# Designing a minibinder against a thermonuclease family protein

The target is a thermonuclease family protein from Pseudomonadota.

Target sequence: MLLFLSLPAFAAKGTIAGHCRVVDGDTIWVDASSGNTEVRLQGVAAPEDPREPGGKEATAYMRQICEGEQVRCELDGSKTRGREVGICHVEGNDIGAKVIAAGLARDCPRFSKGRYQNLEQSQARHLAFPGYCSPR

Starting binder sequence: QDAGESPEERKARLEQAKRNIAAAAYSELKEAKKNAKGGDPASKREIAKLEKFLAKLENNPDYFEKLINQ

Computed backbone of the complex, before any changes:
Amino acid sequence: MLLFLSLPAFAAKGTIAGHCRVVDGDTIWVDASSGNTEVRLQGVAAPEDPREPGGKEATAYMRQICEGEQVRCELDGSKTRGREVGICHVEGNDIGAKVIAAGLARDCPRFSKGRYQNLEQSQARHLAFPGYCSPR
Amino acid sequence: QDAGESPEERKARLEQAKRNIAAAAYSELKEAKKNAKGGDPASKREIAKLEKFLAKLENNPDYFEKLINQ
């Protein structure tokens, strides 16, 4: 019988770390001496700040948990509008998971593959759901 | 368009968001306190941050709204 080898959560295309500078509820900069990288949080759909209801709240919460903190992001190797895409942690906590669990953003299943499905709050259903988030 | 929210709907959404944020922060605080008993220094910093945040939410009834209207 084959033994299962326990692997780290995932093969990201690269890991970066630096200080978090928040753009909005699903986008941050990772500022390091080696360069600054804009990262779109994989599988997270926050409302547009300020245009959509909830947008300012998601941005404010992301600032509370990330702004100025040391952040580590595992990049998946894809880009969207020139931004890297990845999963980011502060103090070992997935900040995309946090904003979704707070009811301030929605799971984006096409990209999360269900990773945040159980964290999405029922009241977040009134938030905008981008068409690109629908599974195919 | 996404601009059809009434003042009452906004108030209810913000109250629920505040409750969810507080519940998540309390859960994180409990986990951080458990990890700090294991001697993890990052957990001690997280405890201090979470306690300050929760104290602001509890002791300043307008804090969350002020935060989102920066």

Every structure and binding outcome we discuss comes from computational prediction, not from measurement.

## Design 1: Position 10

We first evaluate tyrosine in place of the binder's Arg10, which neither helps nor hurts predicted binding. Neither side chain, on the first helix, keeps steady contact with the target. Some neighbouring contacts with the target's Pro53 and Glu57 disappear, at no apparent cost. We keep the starting design.

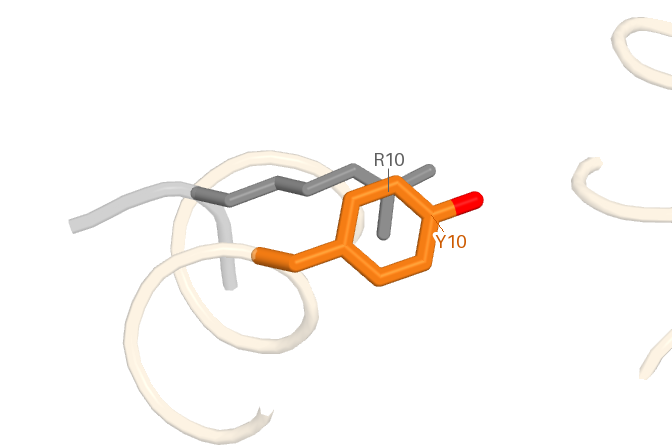
Tyrosine in place of Arg10, with the old side chain gray and the new orange; target residues, blue in these close-ups, are too distant to appear. Dashes in these pictures mark polar contacts in a single prediction; some don't hold up in repeat predictions, and the text doesn't count them.

## Design 2: Position 42

As far as predicted binding goes, glutamate in place of Ala42 is neutral. This second-helix alanine only grazes the target's Glu91. The variant's pose is uncertain, so we cannot tell how the two acids would sit, and alanine stays.

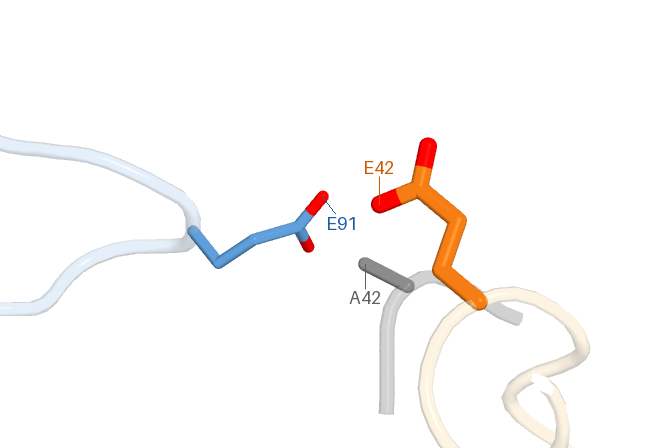
Glutamate in place of Ala42, with the target's Glu91.

## Design 3: Position 17

Carrying arginine in place of Ala17, the binder is predicted to bind less well than the running best. The alanine, on the first helix, brushes the target's Leu104. The variant cannot be placed reliably, but a long, charged side chain may be too much for this spot.

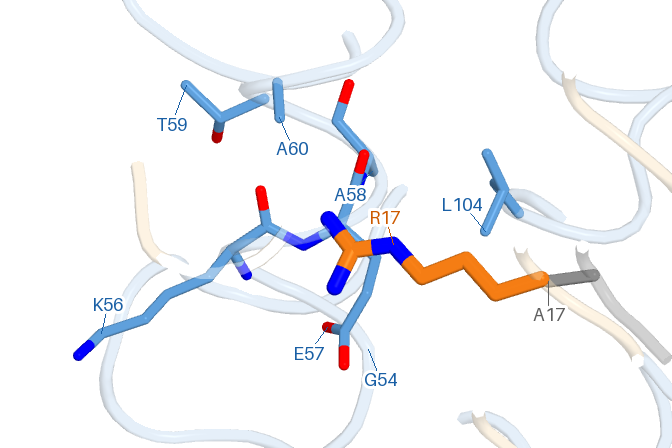
Arginine in place of Ala17, overlaid on the earlier pose, with target residues including Glu57 and Leu104.

## Design 4: Position 53

Next comes asparagine in place of Phe53, which leaves predicted binding about the same. The second helix gives up its ring's contact with the target's Gln64. Other contacts come and go, including a new salt bridge from binder Arg10 to target Glu57, which may compensate. We keep phenylalanine.

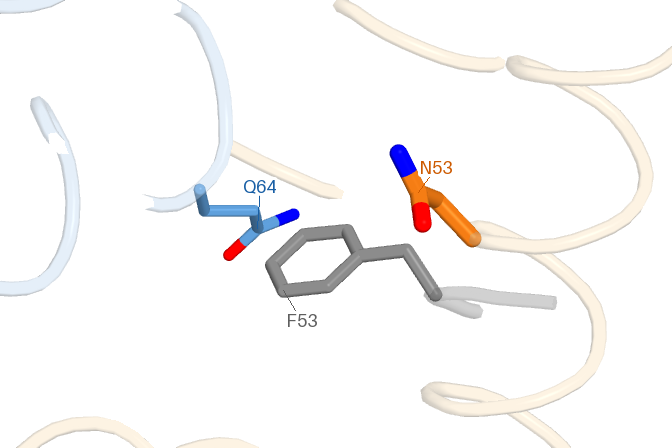
Asparagine in place of Phe53, with the target's Gln64.

## Design 5: Position 20

For predicted binding, glutamate in place of Asn20 is detrimental. The asparagine, on the first helix, rests against the target's Ala102. We have no dependable pose for the variant, though this site may favor a small, neutral, polar side chain.

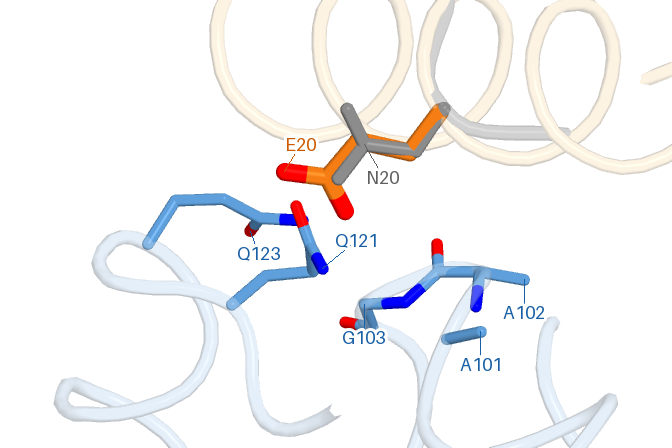
Glutamate in place of Asn20, overlaid on the earlier pose, with target residues including Ala102, Gln121 and Gln123.

## Design 6: Position 60

With aspartate in place of Asn60, the binder improves in predicted binding. Neither version of this loop residue holds a steady contact with the target, so the contacts don't explain the gain. We carry Asp60 forward in the new running best.

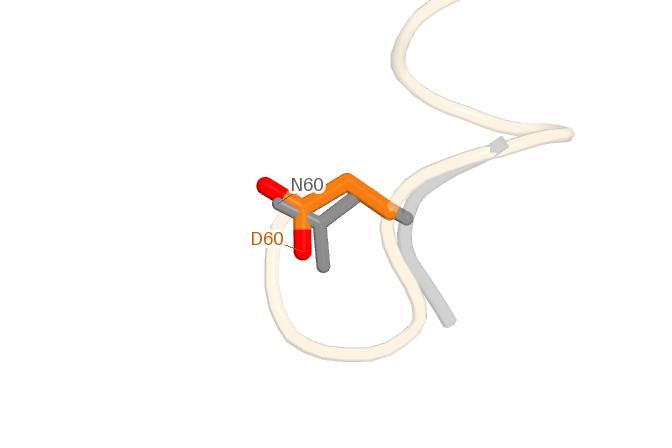
Aspartate in place of Asn60, with the old binder overlaid on the new pose and no target residue near enough to draw.

## Design 7: Positions 53 and 68

We now evaluate asparagine in place of Phe53 with tyrosine in place of Ile68, and the pair greatly hurts predicted binding. Phe53 had met the target's Gln64, while Ile68, on the third helix, lay against the target's Lys56 and Glu57. The new pose is uncertain. Asn53 was tolerated earlier, so we might suspect the bulky tyrosine, but it is not tested alone.

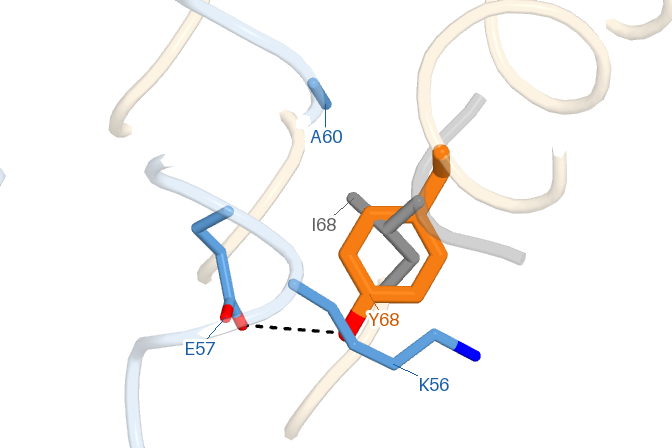
Tyrosine in place of Ile68, with the target's Lys56, Glu57 and Ala60.

## Design 8: Position 20

As for modelled binding, isoleucine in place of Asn20 is strongly detrimental. In the running best, the asparagine touches and hydrogen-bonds to the target's Gln123. Isoleucine's side chain cannot make that bond, a plausible reason for the loss, although no trustworthy pose emerges.

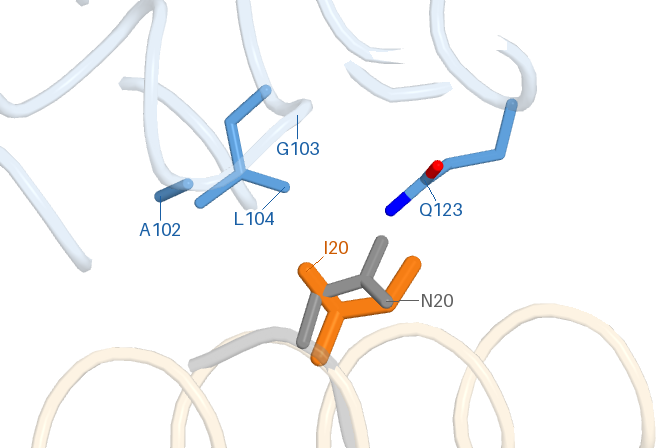
Isoleucine in place of Asn20, with the target's Ala102, Gly103, Leu104 and Gln123.

## Design 9: Position 28

Carrying tyrosine in place of Glu28, the binder is impaired in predicted binding. This first-helix glutamate forms a salt bridge with the target's Lys98 and a hydrogen bond to its Tyr61. Tyrosine still leans on the lysine but makes neither bond, suggesting that contact alone cannot replace the acid.

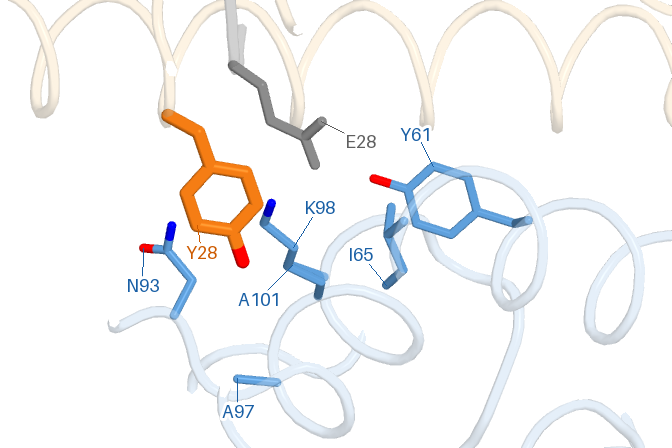
Tyrosine in place of Glu28, with target residues including Tyr61, Asn93 and Lys98.

## Design 10: Position 70

We try alanine in place of Gln70, which hurts predicted binding. Either residue, at the binder's very end, only skims the target's Arg63. Elsewhere, binder Ile68 gains contact with target Ala60, and binder Lys49 loses contact with target Gln64. These changes offer no clear explanation.

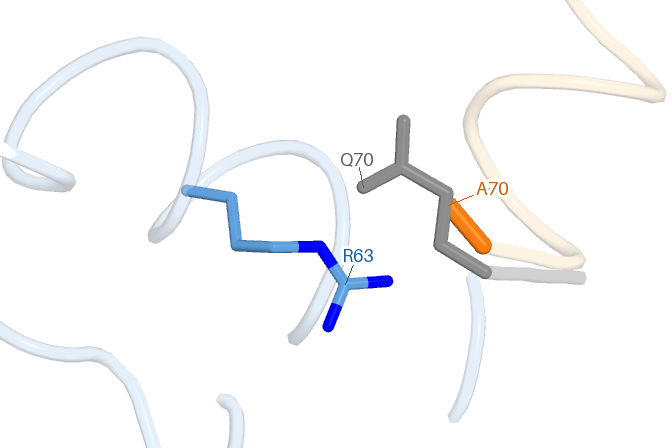
Alanine in place of Gln70, with the target's Arg63.

## Design 11: Position 68

Where predicted binding is concerned, methionine in place of Ile68 is highly beneficial. Isoleucine met the target's Lys56 and Glu57; methionine keeps Glu57 and reaches Tyr61. Its flexible, sulfur-containing chain probably fits against that ring in a way branched isoleucine cannot.

The pose also shifts. Binder Arg10 gains a salt bridge to target Glu57, and binder Arg13 trades the target's Pro53 for Gln123 and Leu127, while some other first-helix contacts are lost. The benefit may therefore extend beyond one side chain. Met68 joins the running best.

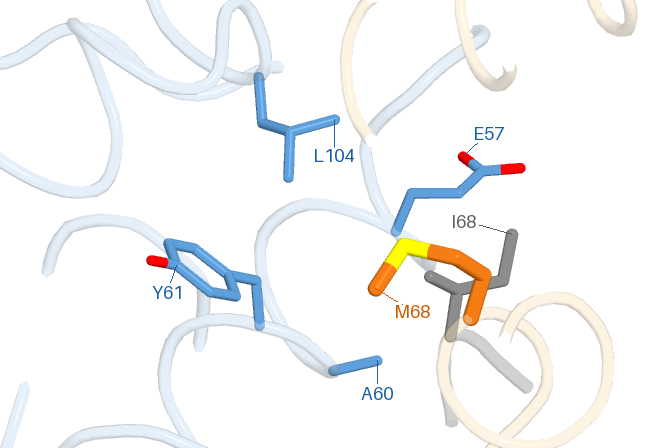
Methionine in place of Ile68, with the old binder overlaid on the new pose, beside the target's Glu57, Ala60, Tyr61 and Leu104.

## Design 12: Position 64

With isoleucine in place of Phe64, the binder is predicted to bind far less well. The third-helix phenylalanine has no steady target contact, whereas isoleucine touches the target's Glu57. But binder Met68 loses target Tyr61, and binder Arg13 loses target Gln123. Perhaps the ring supports the binder's shape, so an added contact is poor compensation.

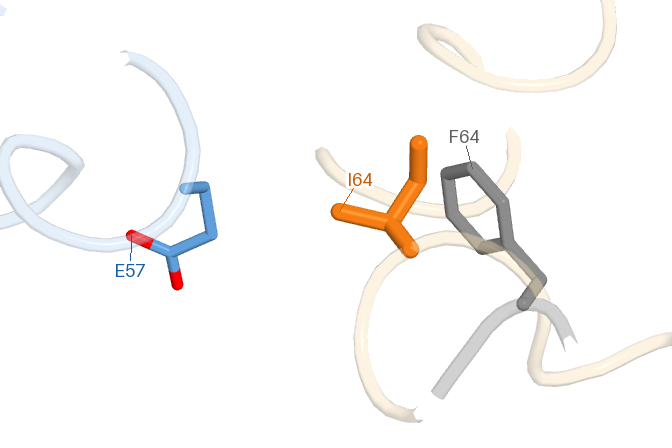
Isoleucine in place of Phe64, with the target's Glu57.

## Design 13: Positions 2 and 24

We evaluate serine in place of Asp2 with isoleucine in place of Ala24, and together they help predicted binding. Neither original residue had steady target contact. Ser2, in the opening loop, just brushes the target's Pro53. Ile24, on the first helix, settles against the target's Lys98, Ala101 and Ala102, and binder Glu28 gains a hydrogen bond to target Asn93.

The alanines and the lysine's hydrocarbon stem should suit a nonpolar side chain, but we cannot separate the two mutations' effects. Both go forward.

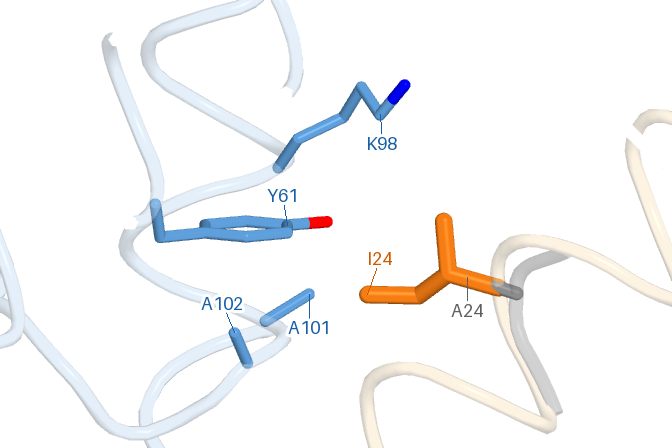
Isoleucine in place of Ala24, with the target's Tyr61, Lys98, Ala101 and Ala102.

## Design 14: Positions 10 and 45

For predicted binding, phenylalanine in place of Arg10 with lysine in place of Arg45 is strongly detrimental. Arg10's salt bridge to the target's Glu57 gives way to glancing contacts. On the second helix, Lys45 loses the arginine's light contact with the target's Glu69 and Glu91. Binder Met68 also leaves target Tyr61. The salt bridge, absent when we tried tyrosine, may matter in this pose, but either mutation could be responsible.

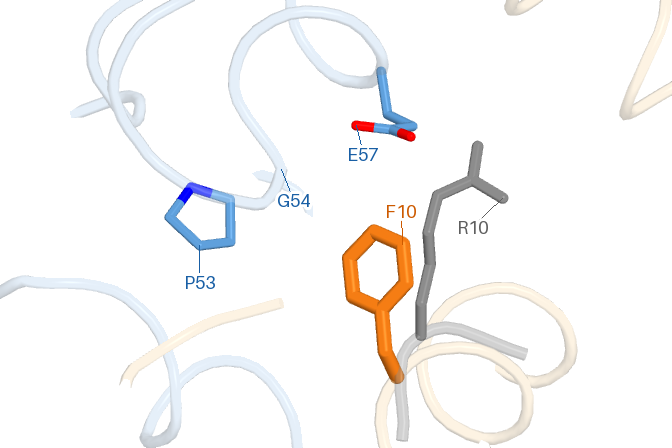
Phenylalanine in place of Arg10, with the target's Pro53, Gly54 and Glu57.

## Design 15: Position 10

Carrying lysine in place of Arg10, the binder is essentially unchanged in predicted binding. Lysine preserves the salt bridge to the target's Glu57, so either positive side chain seems to serve. The running best keeps arginine.

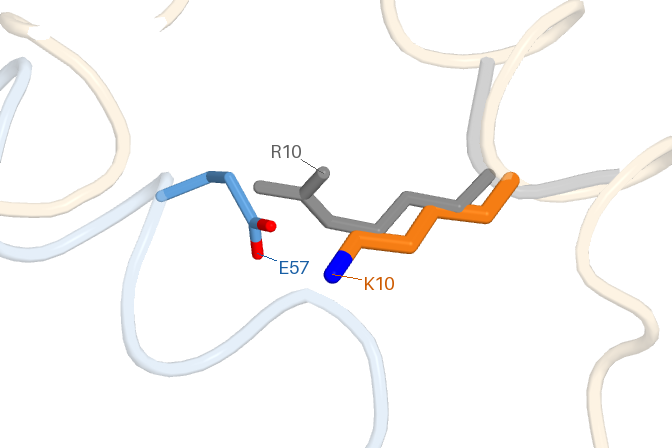
Lysine in place of Arg10, with the target's Glu57.

## Design 16: Positions 20 and 46

Here we test glutamine in place of Asn20 with asparagine in place of Glu46, which greatly hurts predicted binding. Asn20 was hydrogen-bonded to the target's Gln121 and the backbone of its Ala102. The longer glutamine only grazes the target's Glu57 and Leu104, in a shifted pose lacking Arg10's salt bridge.

On the second helix, Asn46 removes a like-charge pairing with the target's Glu91, but also the contact itself. The loss fits a need for asparagine at position 20, without isolating it.

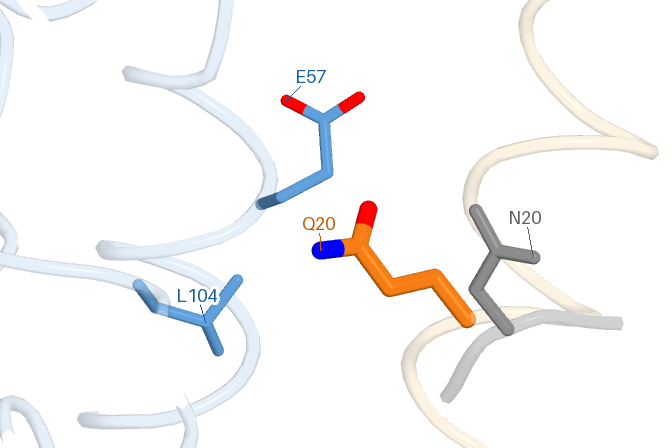
Glutamine in place of Asn20, with the old binder overlaid on the new pose, beside the target's Glu57 and Leu104.

## Design 17: Position 69

As far as computed binding goes, serine in place of Asn69 is neutral. At the end of the third helix, a faint contact with the target's Lys56 becomes a hydrogen bond through the binder's backbone. Such a peripheral bond may add little over bonding to water, and we keep asparagine.

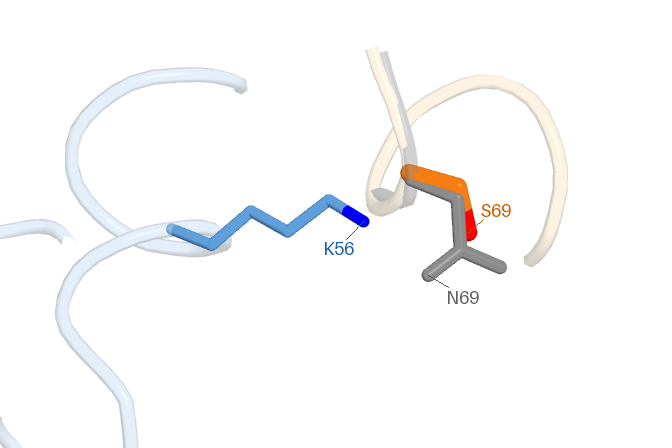
Serine in place of Asn69, with the target's Lys56.

## Design 18: Positions 13 and 22

With tyrosine in place of Arg13 and isoleucine in place of Ala22, both on the first helix, predicted binding is about level with the running best. Tyrosine gives up a salt bridge to the target's Glu57 but keeps Gln123 and Leu127, adds Leu104, and hydrogen-bonds to the backbone of target Gly103. These changes may cancel. Position 22 has no steady target contact either way. Neither mutation is kept.

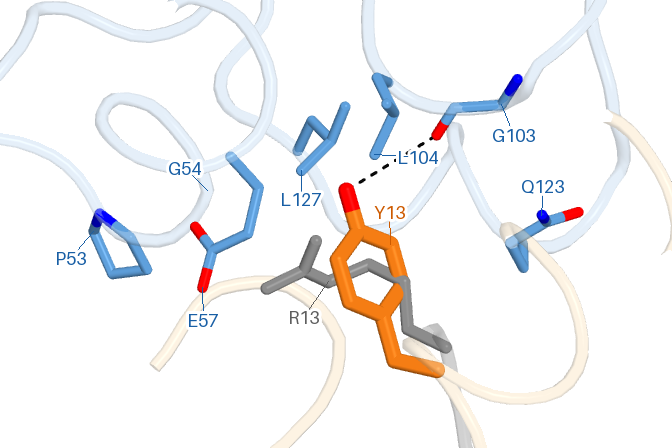
Tyrosine in place of Arg13, with target residues including Glu57, Gly103, Leu104, Gln123 and Leu127.

## Design 19: Positions 16 and 21

We evaluate lysine in place of Gln16 with leucine in place of Ile21, and predicted binding suffers greatly. Lys16 loses the glutamine's contact with the target's Gln123, while Leu21 keeps the target's Tyr61 but loses Ala102. The pose shifts, and Arg10's salt bridge goes too. The first helix seems sensitive to how it is seated, though we cannot blame either mutation alone.

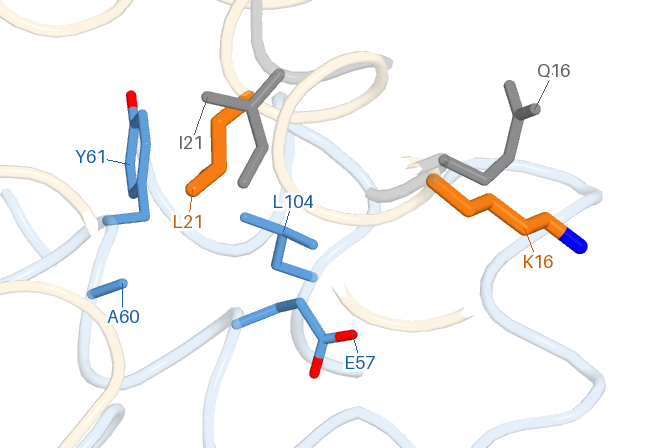
Leucine in place of Ile21 and lysine in place of Gln16, with the old binder overlaid on the new pose, beside the target's Glu57, Ala60, Tyr61 and Leu104.

## What this target wants

The overall best is design 13, carrying Ser2, Ile24, Asp60 and Met68. It is predicted to bind far better than the start, with a confidently modelled interface.

Final binder sequence: QSAGESPEERKARLEQAKRNIAAIAYSELKEAKKNAKGGDPASKREIAKLEKFLAKLENDPDYFEKLMNQ

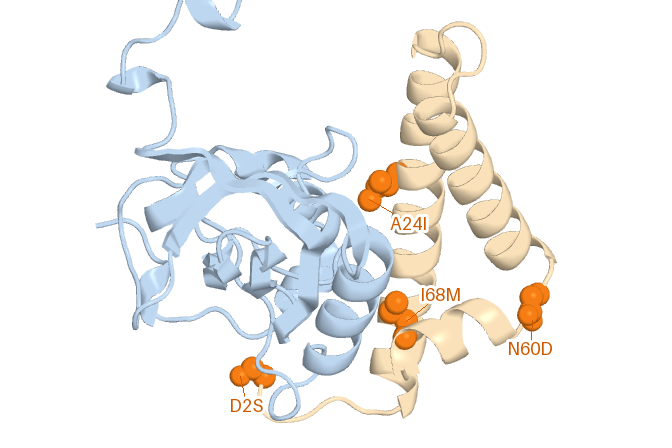
The final complex, with the target pale blue, the binder pale orange, and side chains that differ from the start as orange spheres.

The predictions favor a nonpolar center: the binder's Met68 and Ile21 against target Tyr61, Ile24 against target Ala101 and Ala102, and a small Ala17 beside target Leu104. Around it, they favor asparagine at binder position 20, bonding to the target's Gln121 and Ala102 backbone, an acid at 28 for target Lys98, and arginine or lysine at 10 for target Glu57. Position 13 appears to accept arginine or tyrosine against the target's Gln123 and Leu127. They also favor Asp60, Phe64 and Gln70, for reasons direct contacts leave unclear.

The predictions argue against arginine at 17, replacing Asn20 or Glu28, and possibly a bulky ring at 68. Above all, they disfavor trading the established seating of the first and third helices for a new contact elsewhere.